Scientist: The target is a phosphopantetheine-binding protein from Streptomyces: MYETLSRLLVQEFGISSDLVHPQSTARALEMDSLSLAELTVMITERTGLRFDEGGVTLDSTLEDIATHFVPSGEGTSPHGDSMPSVLE

The starting antibody Fv, numbered sequentially along each chain, is: VH: EVQLVESGGGLVQPGRSLRLSCTASGFTSTPIWISWVRQAPGKGLEWVAEILYAGNFTHTEYAESVKGRFTISRDDSKSIVYLQMNSLRTEDTALYYCTRSIYERAPGFARSYYAMDVWGKGTTVTVSS VL: DIQMTQSPSSVSASVGDRVTITCRASQSISSFLNWYQQKPGKAPKLLIYAASKLQSGVPSRFSGSGSGTDFTLTISSLQPEDFASYFCQQTNNPPWTFGGGTKVEME

A model of the two together, with the target as the first chain:
Amino acid sequence: MYETLSRLLVQEFGISSDLVHPQSTARALEMDSLSLAELTVMITERTGLRFDEGGVTLDSTLEDIATHFVPSGEGTSPHGDSMPSVLE
Amino acid sequence: EVQLVESGGGLVQPGRSLRLSCTASGFTSTPIWISWVRQAPGKGLEWVAEILYAGNFTHTEYAESVKGRFTISRDDSKSIVYLQMNSLRTEDTALYYCTRSIYERAPGFARSYYAMDVWGKGTTVTVSS
Amino acid sequence: DIQMTQSPSSVSASVGDRVTITCRASQSISSFLNWYQQKPGKAPKLLIYAASKLQSGVPSRFSGSGSGTDFTLTISSLQPEDFASYFCQQTNNPPWTFGGGTKVEME
């Protein structure tokens, strides 16, 4: 998953590959909450995975963010119709 | 076709509260990005607040002039966005628009181009003694 | 906050005229600039986004140019329906600030 995330950040968002590391944060890449939401939608649409927001922020590392993409049938969403807040 | 209809405006005294509603229809995909923009009589446009939601994400942001007094929220089941306006002041008097923003990839940038491509007709808030 | 300065504040023009409106940002906003049209008693309508990209359904007589701090909206041949106010908006950093507007009036 990290490899997919990294590739999309370079190819679709145009972020320099020199800046994209597993330890990089979304904030350090100058992304905002809207860019992060866009990235997650792009990944879920292309892969069929779902995004588990649980604790993800702009200060999360890219490798941590990548671990939040899970198979749709995993049942890790305790309330399927809730919209958890995304903190800045 | 996305459509936005605002309601809940009125005349209120300073220090009181109002809740505006933005009823949204015609959305076919996420992210959904709704903002409130206000226009005082004879004045320009001022962004007030935004809410973005996509799957499990919810993001809210506020203009400094309203932070701590206004709260933007949504009803998950009804495609309605609310603006709760507390501790109203005379300078909050304006026509309040609900808007939808779209985004498009900005090659060479870490962020997208954003634009408010759908606007409601607005609802008037008058704060006066 | 990024300040957006529009000029002129108003212009009188006739149908068929070329009208140019400028917008200056207090710091570089790259191409993160939109233009909106607002007629009296109506909501704003998106014309141009990303400085120069024409919104779907907007006539080709409208064009936008510029990057960095200086931006221009041009109406190549003014039509009766183009008498309105025009606003720029930066989307580089929140708060998403608007220019003060330019009113295009019939001479």
């Amino acid at each position: 998953m990290y490899e997919t995330l990294s590739r999309l950040l370079v190819q679709e968002f145009g972020i320099s590959s020199d800046l994209v590391h597993p330890q990089s944060t979304a904030r350090a890449l100058e992304m905002d909450s809207l860019s992060l939401a866009e990235l997650t939608v792009m990944i879920t649409e292309r892969t069929g995975l779902r995004f588990d927001e649980g604790g993800v922020t702009l200060d999360s590392t890219l490798e941590d963010i990548a671990t939040h993409f899970v198979p749709s049938g995993e049942g890790t969403s305790p309330h399927g119709d809730s919209m958890p807040s995304v903190l800045e | 076709e996305v459509q936005l209809v605002e309601s809940g405006g009125g005349l209120v005294q300073p220090g009181r509260s109002l809740r505006l509603s933005c009823t949204a229809s015609g959305f076919t995909s996420t992210p959904i990005w709704i903002s409130w923009v206000r226009q005082a009589p004879g004045k320009g446009l001022e962004w007030v607040a935004e809410i973005l939601y996509a799957g499990n994400f919810t993001h809210t942001e506020y203009a400094e002039s309203v932070k701590g007094r206004f709260t933007i929220s949504r009803d998950d089941s009804k495609s309605i966005v609310y603006l709760q306006m507390n501790s109203l002041r005379t300078e909050d008097t304006a026509l309040y628009y609900c808007t939808r923003s779209i985004y498009e990839r900005a090659p060479g940038f870490a962020r997208s181009y954003y634009a408010m491509d759908v606007w409601g007709k607005g609802t008037t808030v008058t704060v006066s003694s | 906050d990024i300040q957006m300065t529009q000029s002129p504040s108003s212009v009188s023009a006739s149908v068929g005229d070329r009208v140019t409106i400028t917008c200056r940002a207090s710091q570089s906003i790259s191409s993160f600039l939109n233009w909106y049209q607002q007629k009296p008693g109506k909501a704003p309508k998106l014309l141009i986004y990303a400085a120069s990209k024409l919104q779907s359904g907007v006539p080709s007589r409208f064009s936008g140019s510029g990057s960095g701090t200086d931006f221009t909206l041009t109406i190549s041949s003014l039509q009766p329906e183009d008498f309105a106010s025009y606003f720029c908006q930066q989307t580089n950093n929140p708060p998403w600030t608007f220019g003060g507007g330019t009113k295009v009036e019939m001479e």

Colleague: Every structure and outcome here is predicted rather than measured.

Scientist: Heavy-chain Asn56 hydrogen-bonds to the backbone of target Phe51, while light-chain Asn92 has no lasting target contact. What is the verdict on Asn56Gly/Asn92Tyr?

Colleague: Predicted neutral, so the starting design remains our template. The pose shifts, Gly56 only grazes target Phe51 and Glu53, and Tyr92 remains unengaged. That hydrogen bond seems dispensable here.

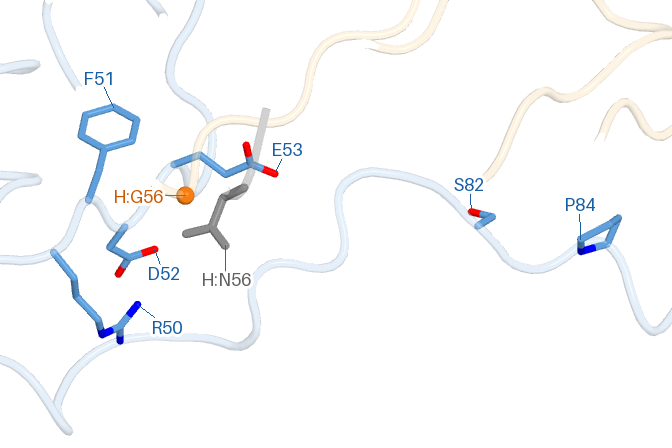
Heavy-chain Asn56Gly, with the old residue gray and the new orange, near target Phe51 and Glu53 in blue. In every panel, a dashed line is a polar contact in that particular model; the text follows the consensus of the predictions, so the two can differ.

Scientist: Heavy-chain Ser112, in CDR-H3, hydrogen-bonds to target Glu38. How would you categorise Ser112His?

Colleague: Strongly affinity-enhancing in the prediction, and it becomes the template. In a shifted pose, His112 hydrogen-bonds to target Asp32, Ser35 and Glu38 and rests against Leu34 and Ser35. Its ring probably bridges polar groups that serine is too short to span, though contacts elsewhere change too.

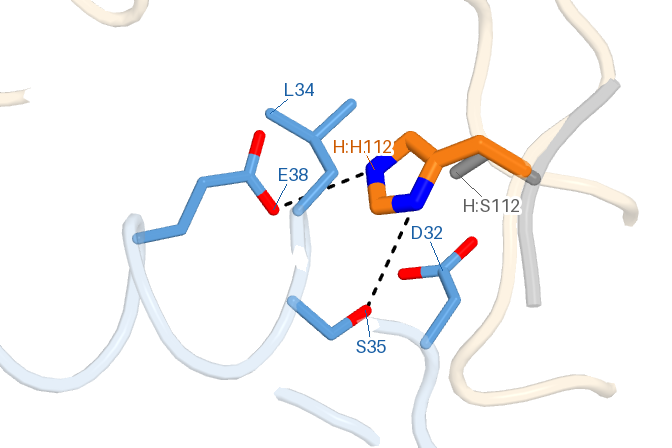
Heavy-chain Ser112His among target Asp32, Leu34, Ser35 and Glu38, with the old binder overlaid on the new pose.

Scientist: The backbone of heavy-chain Thr58 hydrogen-bonds to target Glu53. Does Thr58Ile make the binder stickier?

Colleague: No, it is modelled as about equally sticky, and is left out. Ile58 only brushes Glu53, while heavy-chain Tyr114 gains a hydrogen bond to target Asp32, perhaps compensating.

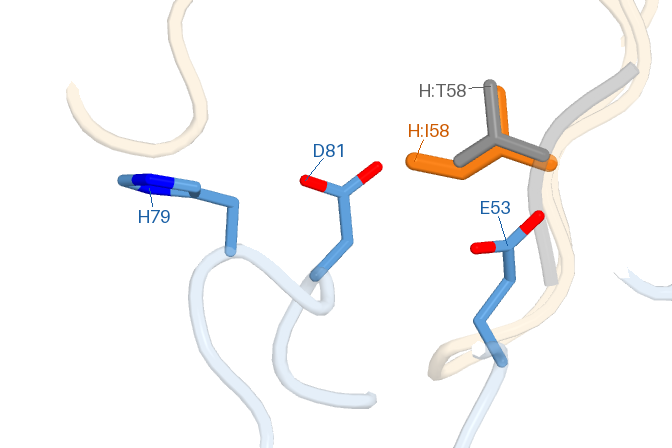
Heavy-chain Thr58Ile near target Glu53, His79 and Asp81.

Scientist: Heavy-chain Ser29, in CDR-H1, makes no consistent target contact. Is binding up, down or flat with Ser29Gly?

Colleague: Flat, by prediction, so the template stands. Glycine is equally uninvolved. Heavy-chain Asn56 loses its hold on target Phe51, again suggesting that this contact matters little.

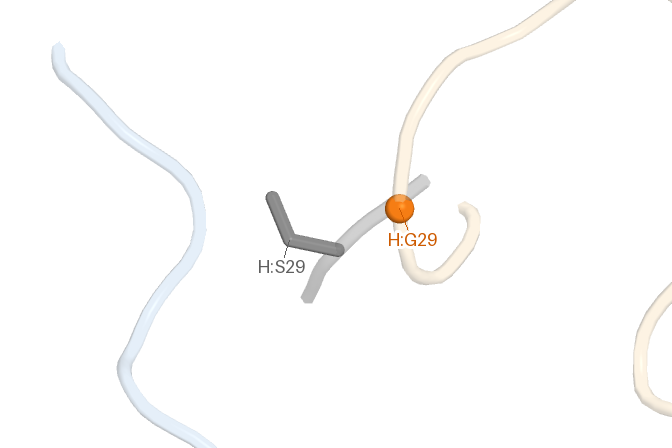
Heavy-chain Ser29Gly, with the old binder overlaid on the new pose and no target residue close enough to draw.

Scientist: Heavy-chain Phe57 lies against target Leu36, Ala37 and Phe51, and heavy-chain Tyr103 against target Leu34. Your verdict on Phe57Gln/Tyr103Ile?

Colleague: Predicted to be severely detrimental. Ile103 still meets Leu34, but Gln57 leaves the hydrophobic patch, the pose moves, and heavy-chain Pro31 and Trp33 lose Leu34. A polar amide plausibly suits that patch poorly, although either substitution could contribute.

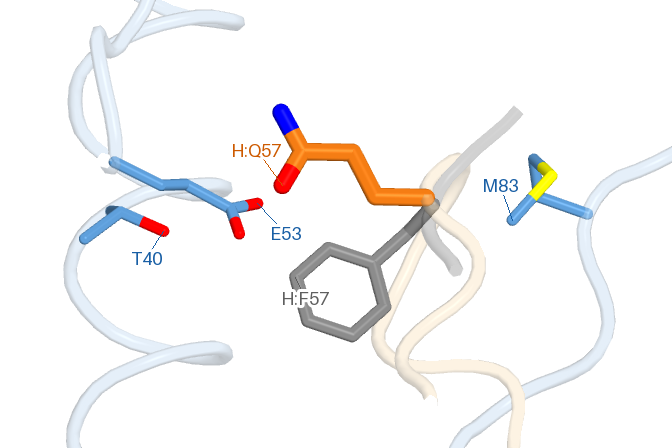
Heavy-chain Phe57Gln near target Thr40, Glu53 and Met83, with the old binder overlaid on the new pose.

Scientist: Heavy-chain Phe109 just skims target Phe13. Which category does Phe109Ser fall into?

Colleague: Affinity-enhancing, as computed, and it joins the template. Ser109 also just skims Phe13, the pose shifts, and heavy-chain Ala110 loses a backbone hydrogen bond to target Asp32. These contacts do not explain the gain.

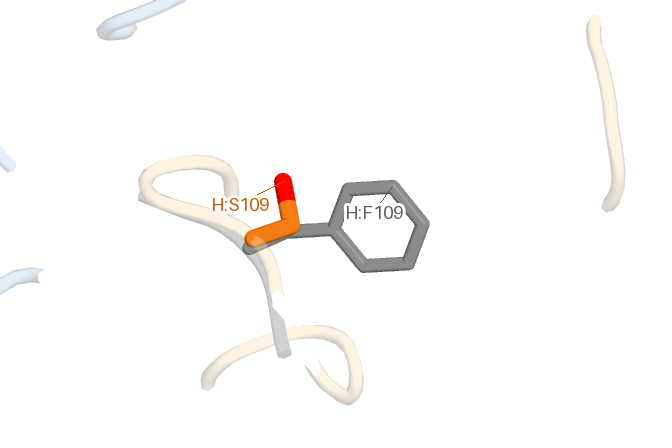
Heavy-chain Phe109Ser, with no target residue close enough to draw.

Scientist: Heavy-chain Pro31 sits against target Leu34 and Ala37, and heavy-chain Thr58 now only grazes target Glu53. Is Pro31Ile/Thr58Ile stickier?

Colleague: No, expected stickiness is about the same, so neither is kept. The pose shifts, with Ile31 meeting target Leu34 and Glu38 and Ile58 still grazing Glu53. It looks like an even exchange of contacts.

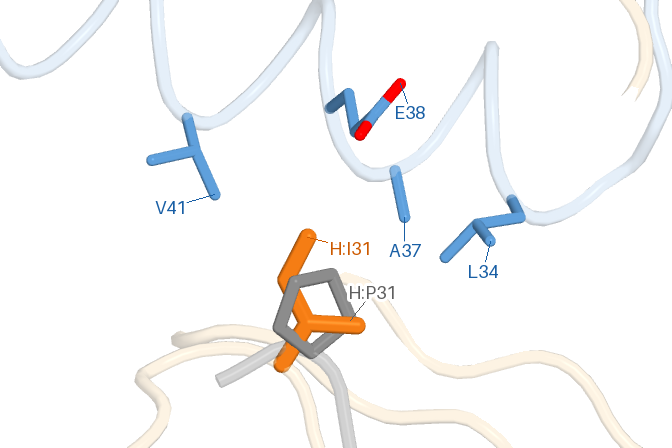
Heavy-chain Pro31Ile beside target Leu34, Ala37, Glu38 and Val41.

Scientist: Heavy-chain Ala110 nestles against target Phe13, Ile15 and Met31, and its backbone hydrogen-bonds to Ser35. With the same proline replacement, is Pro31Ile/Ala110Gly up, down or flat?

Colleague: Predicted binding is down. In a shifted pose, Ile31 touches more of the target helix. Gly110 bonds to target Asp32 and Ser35 but loses the hydrophobic contacts. Since Pro31Ile is tolerated in the previous variant, alanine's missing methyl group is the likelier cause.

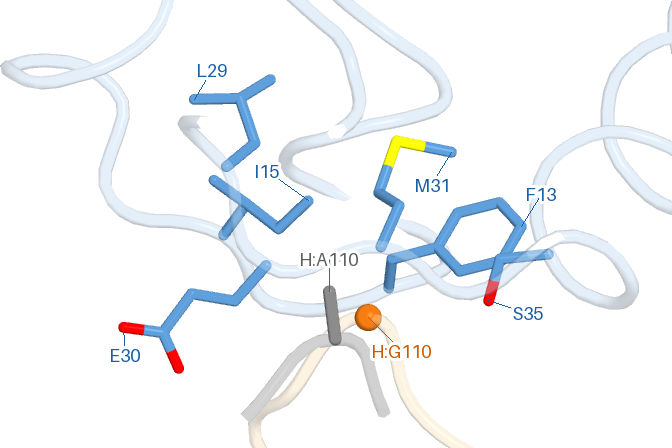
Heavy-chain Ala110Gly near target Phe13, Ile15, Met31 and Ser35.

Scientist: Heavy-chain Trp33 leans on target Leu34, while heavy-chain Tyr114 now has no stable contact. What is the verdict on Trp33Ile/Tyr114Thr?

Colleague: Predicted beneficial, and both enter the template. Ile33 keeps the Leu34 contact and Thr114 just reaches it. The pose shifts, and target Glu38 gains contact with heavy-chain Pro31 but loses its salt bridge to heavy-chain Arg105. Smaller side chains may let Leu34 settle in better, but neither substitution can be credited alone.

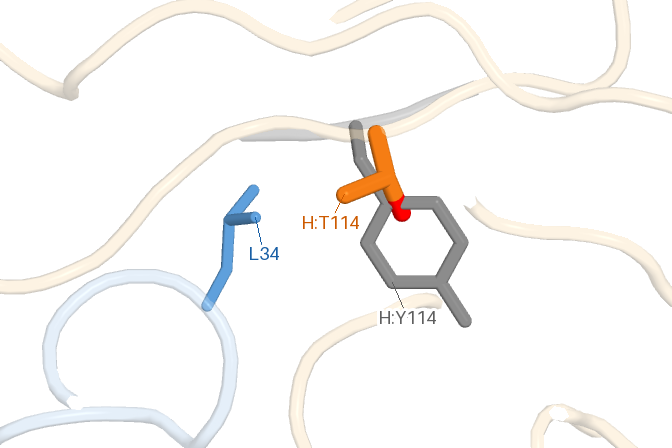
Heavy-chain Tyr114Thr beside target Leu34.

Scientist: Heavy-chain Ile33 and Tyr103 both press against target Leu34. How do you categorise Ile33Pro/Tyr103Met?

Colleague: Sharply affinity-reducing in the model. Met103 retains Leu34, whereas Pro33 hardly reaches it, and the Arg105 salt bridge returns without rescuing the variant. Proline may disturb the backbone, or position 103 may need its ring; the pair cannot separate these explanations.

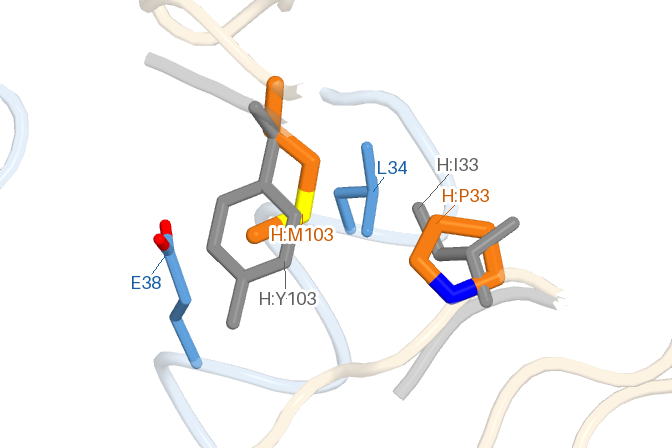
Heavy-chain Ile33Pro/Tyr103Met near target Leu34 and Glu38.

Scientist: Heavy-chain His59 touches and hydrogen-bonds to target Ser33. Heavy-chain Ala110 now contacts target Ile15 and Met31, still bonding to Ser35. Does His59Asn/Ala110Ile make the binder stickier?

Colleague: No, it is predicted to be less sticky. Asn59 preserves the Ser33 contacts. Ile110 adds target Phe13 and Glu30 but loses the Ser35 bond, and heavy-chain Arg105 lets go of target Glu12 and Phe13. The branched side chain may crowd that arginine out.

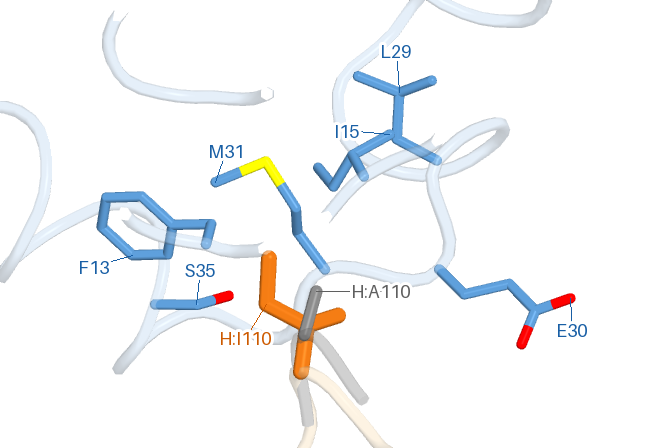
Heavy-chain Ala110Ile among target Phe13, Ile15, Glu30, Met31 and Ser35.

Scientist: Heavy-chain Asn56 bonds to the backbone of target Phe51 and lies against Glu53. Up, down or flat for Asn56Phe?

Colleague: Computed binding is flat, so asparagine stays. The pose shifts and Phe56 spreads over target Thr44, Arg50, Phe51 and Pro78. With glycine also tolerated, this position appears permissive.

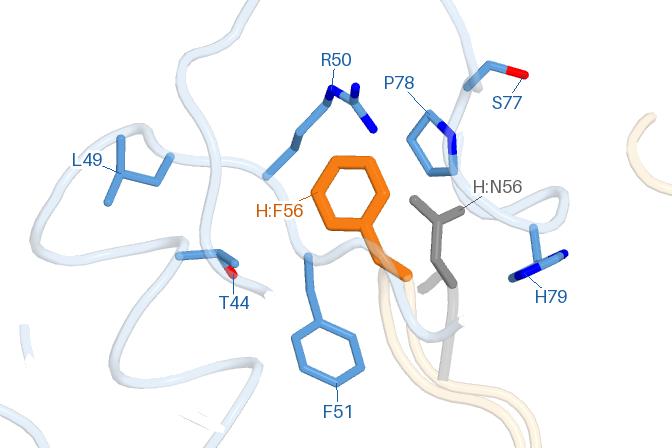
Heavy-chain Asn56Phe near target Thr44, Arg50, Phe51 and Pro78.

Scientist: Back at heavy-chain Ala110, beside target Ile15, Met31 and Ser35, what is the verdict on Ala110Trp alone?

Colleague: Detrimental, according to the prediction. Trp110 keeps those contacts and adds target Phe13, which heavy-chain Arg105 again loses. Together with the glycine and isoleucine variants, this suggests a site that rewards a methyl group but handles bulk poorly.

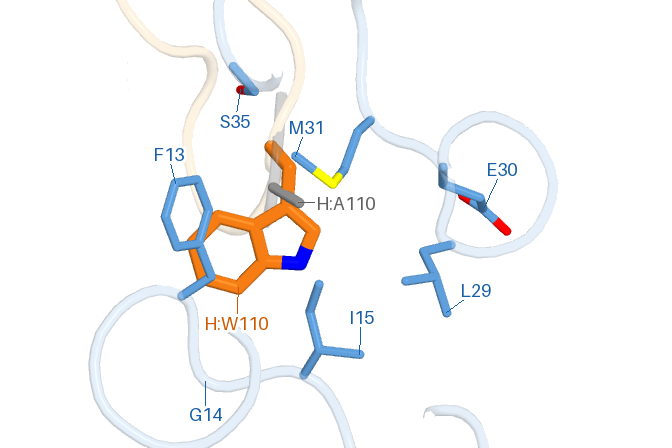
Heavy-chain Ala110Trp among target Phe13, Ile15, Met31 and Ser35.

Scientist: Heavy-chain Phe57 covers target Leu36, Ala37 and Phe51, while heavy-chain Arg111 lightly brushes target Glu30, Asp32 and Ser35. Which category fits Phe57Leu/Arg111Ser?

Colleague: Strongly affinity-reducing, as modelled. Yet Leu57 covers the same residues and adds a backbone bond to target Glu53, and Ser111 rests on Asp32, so the contacts offer no clear explanation. Losing the aromatic ring, or a positive charge near acidic residues, could be responsible.

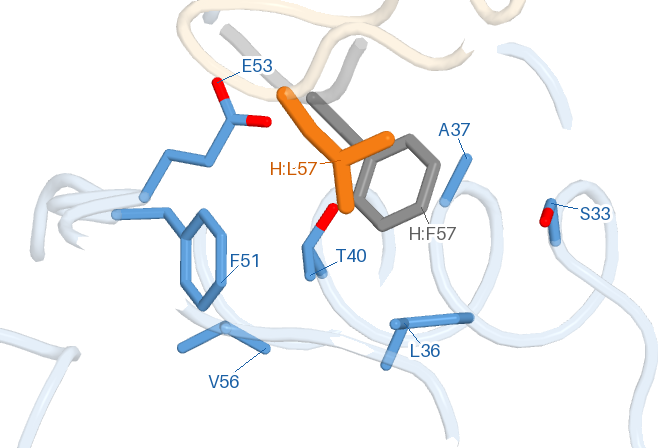
Heavy-chain Phe57Leu near target Leu36, Ala37, Phe51 and Glu53.

Scientist: Heavy-chain Tyr103 rests on target Leu34. Is Tyr103Phe any stickier?

Colleague: No, about equally sticky by prediction, so tyrosine stays. Phe103 holds the same contact, although heavy-chain Pro31 loses target Glu38. The hydroxyl appears unnecessary.

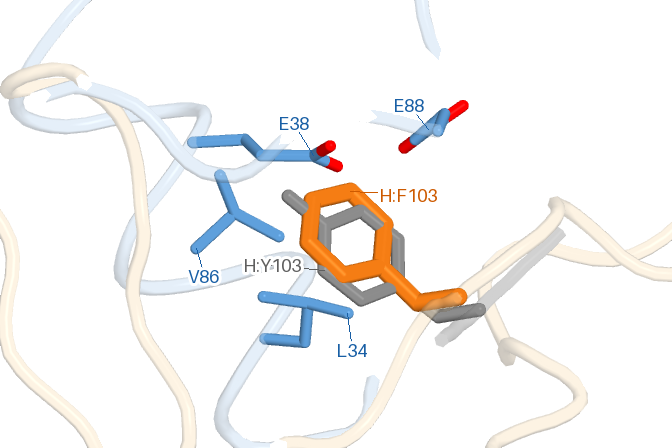
Heavy-chain Tyr103Phe beside target Leu34 and Glu38.

Scientist: Heavy-chain Thr28 has no persistent target contact. Does Thr28Val send binding up or down, or leave it flat?

Colleague: Flat in the model, leaving the template unchanged. Valine is similar in shape and likewise finds no steady partner.

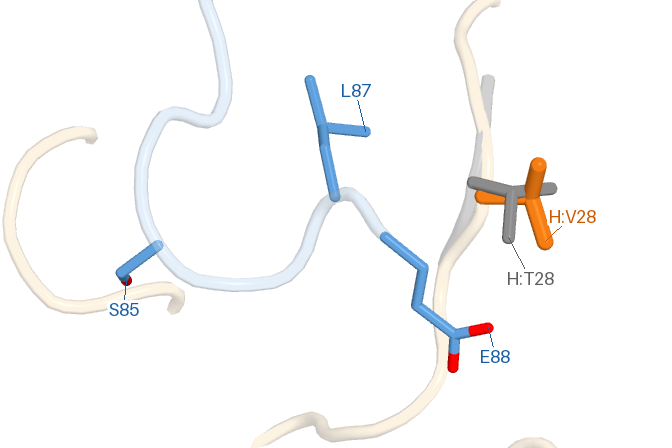
Heavy-chain Thr28Val near target Ser85, Leu87 and Glu88.

Scientist: And the verdict on heavy-chain Thr28Ser, at that same unengaged position?

Colleague: Predicted neutral, and not adopted. Serine forms no lasting contact either, so neither threonine's methyl nor its hydroxyl seems important.

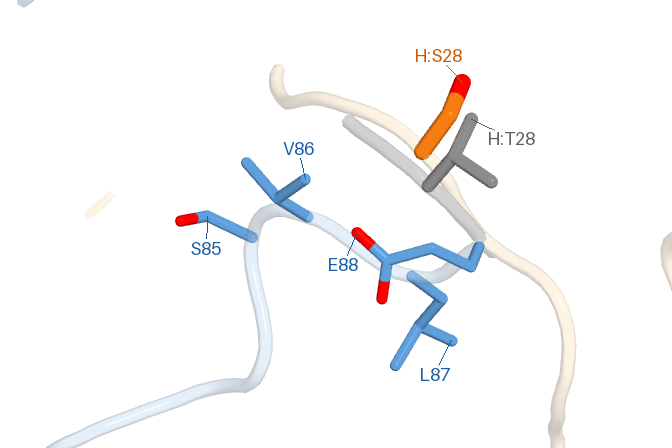
Heavy-chain Thr28Ser near target Ser85, Val86, Leu87 and Glu88.

Scientist: Heavy-chain His59 touches and hydrogen-bonds to target Ser33. How would you categorise His59Asn alone?

Colleague: Affinity-neutral, as computed, so histidine stays. Asn59 touches Ser33, here without the hydrogen bond. This points to Ala110Ile as the cause of the earlier pair's decline.

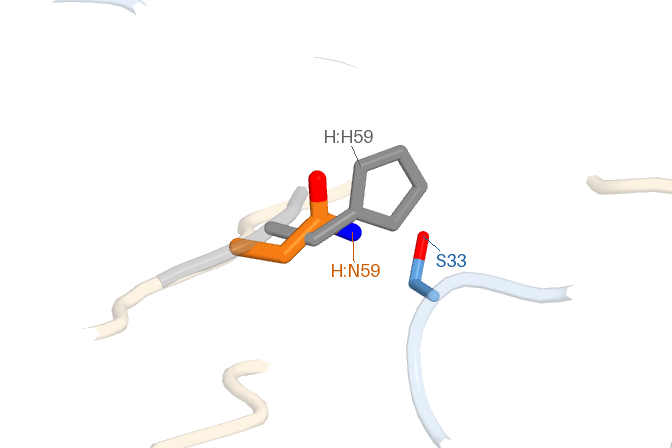
Heavy-chain His59Asn beside target Ser33.

Scientist: Which variant is best overall?

Colleague: The one carrying heavy-chain Trp33Ile/Phe109Ser/Ser112His/Tyr114Thr. It is predicted to bind far better than the start, with a confidently modelled interface: VH: EVQLVESGGGLVQPGRSLRLSCTASGFTSTPIIISWVRQAPGKGLEWVAEILYAGNFTHTEYAESVKGRFTISRDDSKSIVYLQMNSLRTEDTALYYCTRSIYERAPGSARHYTAMDVWGKGTTVTVSS VL: DIQMTQSPSSVSASVGDRVTITCRASQSISSFLNWYQQKPGKAPKLLIYAASKLQSGVPSRFSGSGSGTDFTLTISSLQPEDFASYFCQQTNNPPWTFGGGTKVEME

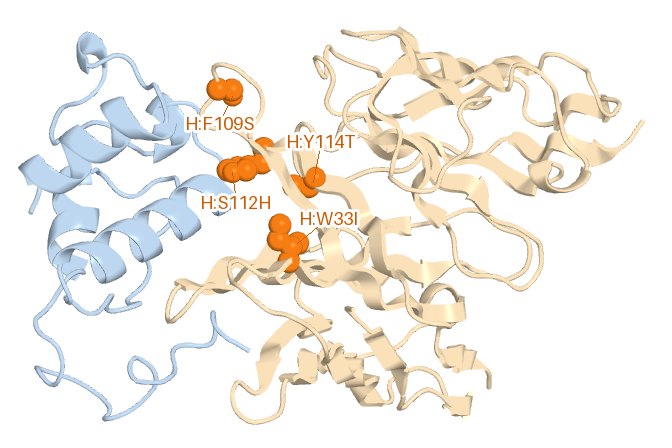
The whole final complex, with the target pale blue, the binder pale orange and side chains that differ from the start as orange spheres.

Scientist: What does this target want from a binder?

Colleague: The predictions favor a heavy-chain grip around target Asp32 to Glu38. Histidine at binder position 112 engages the polar groups there and gives the largest gain. Around target Leu34, they favor heavy-chain Ile33 paired with Thr114, and accept tyrosine or phenylalanine at 103. They also favor heavy-chain Ala110 against target Ile15 and Met31, probably heavy-chain Phe57 against target Leu36, Ala37 and Phe51, and, for unclear reasons, serine over phenylalanine at 109.

They argue against bulk at heavy-chain 110, and probably glycine too. Phe57Gln/Tyr103Ile, Phe57Leu/Arg111Ser and Ile33Pro/Tyr103Met are best avoided, though each is judged only as a pair. Heavy-chain positions 28, 29, 56, 58 and 59 tolerate the substitutions tried, and touching more of the target does not by itself improve predicted binding.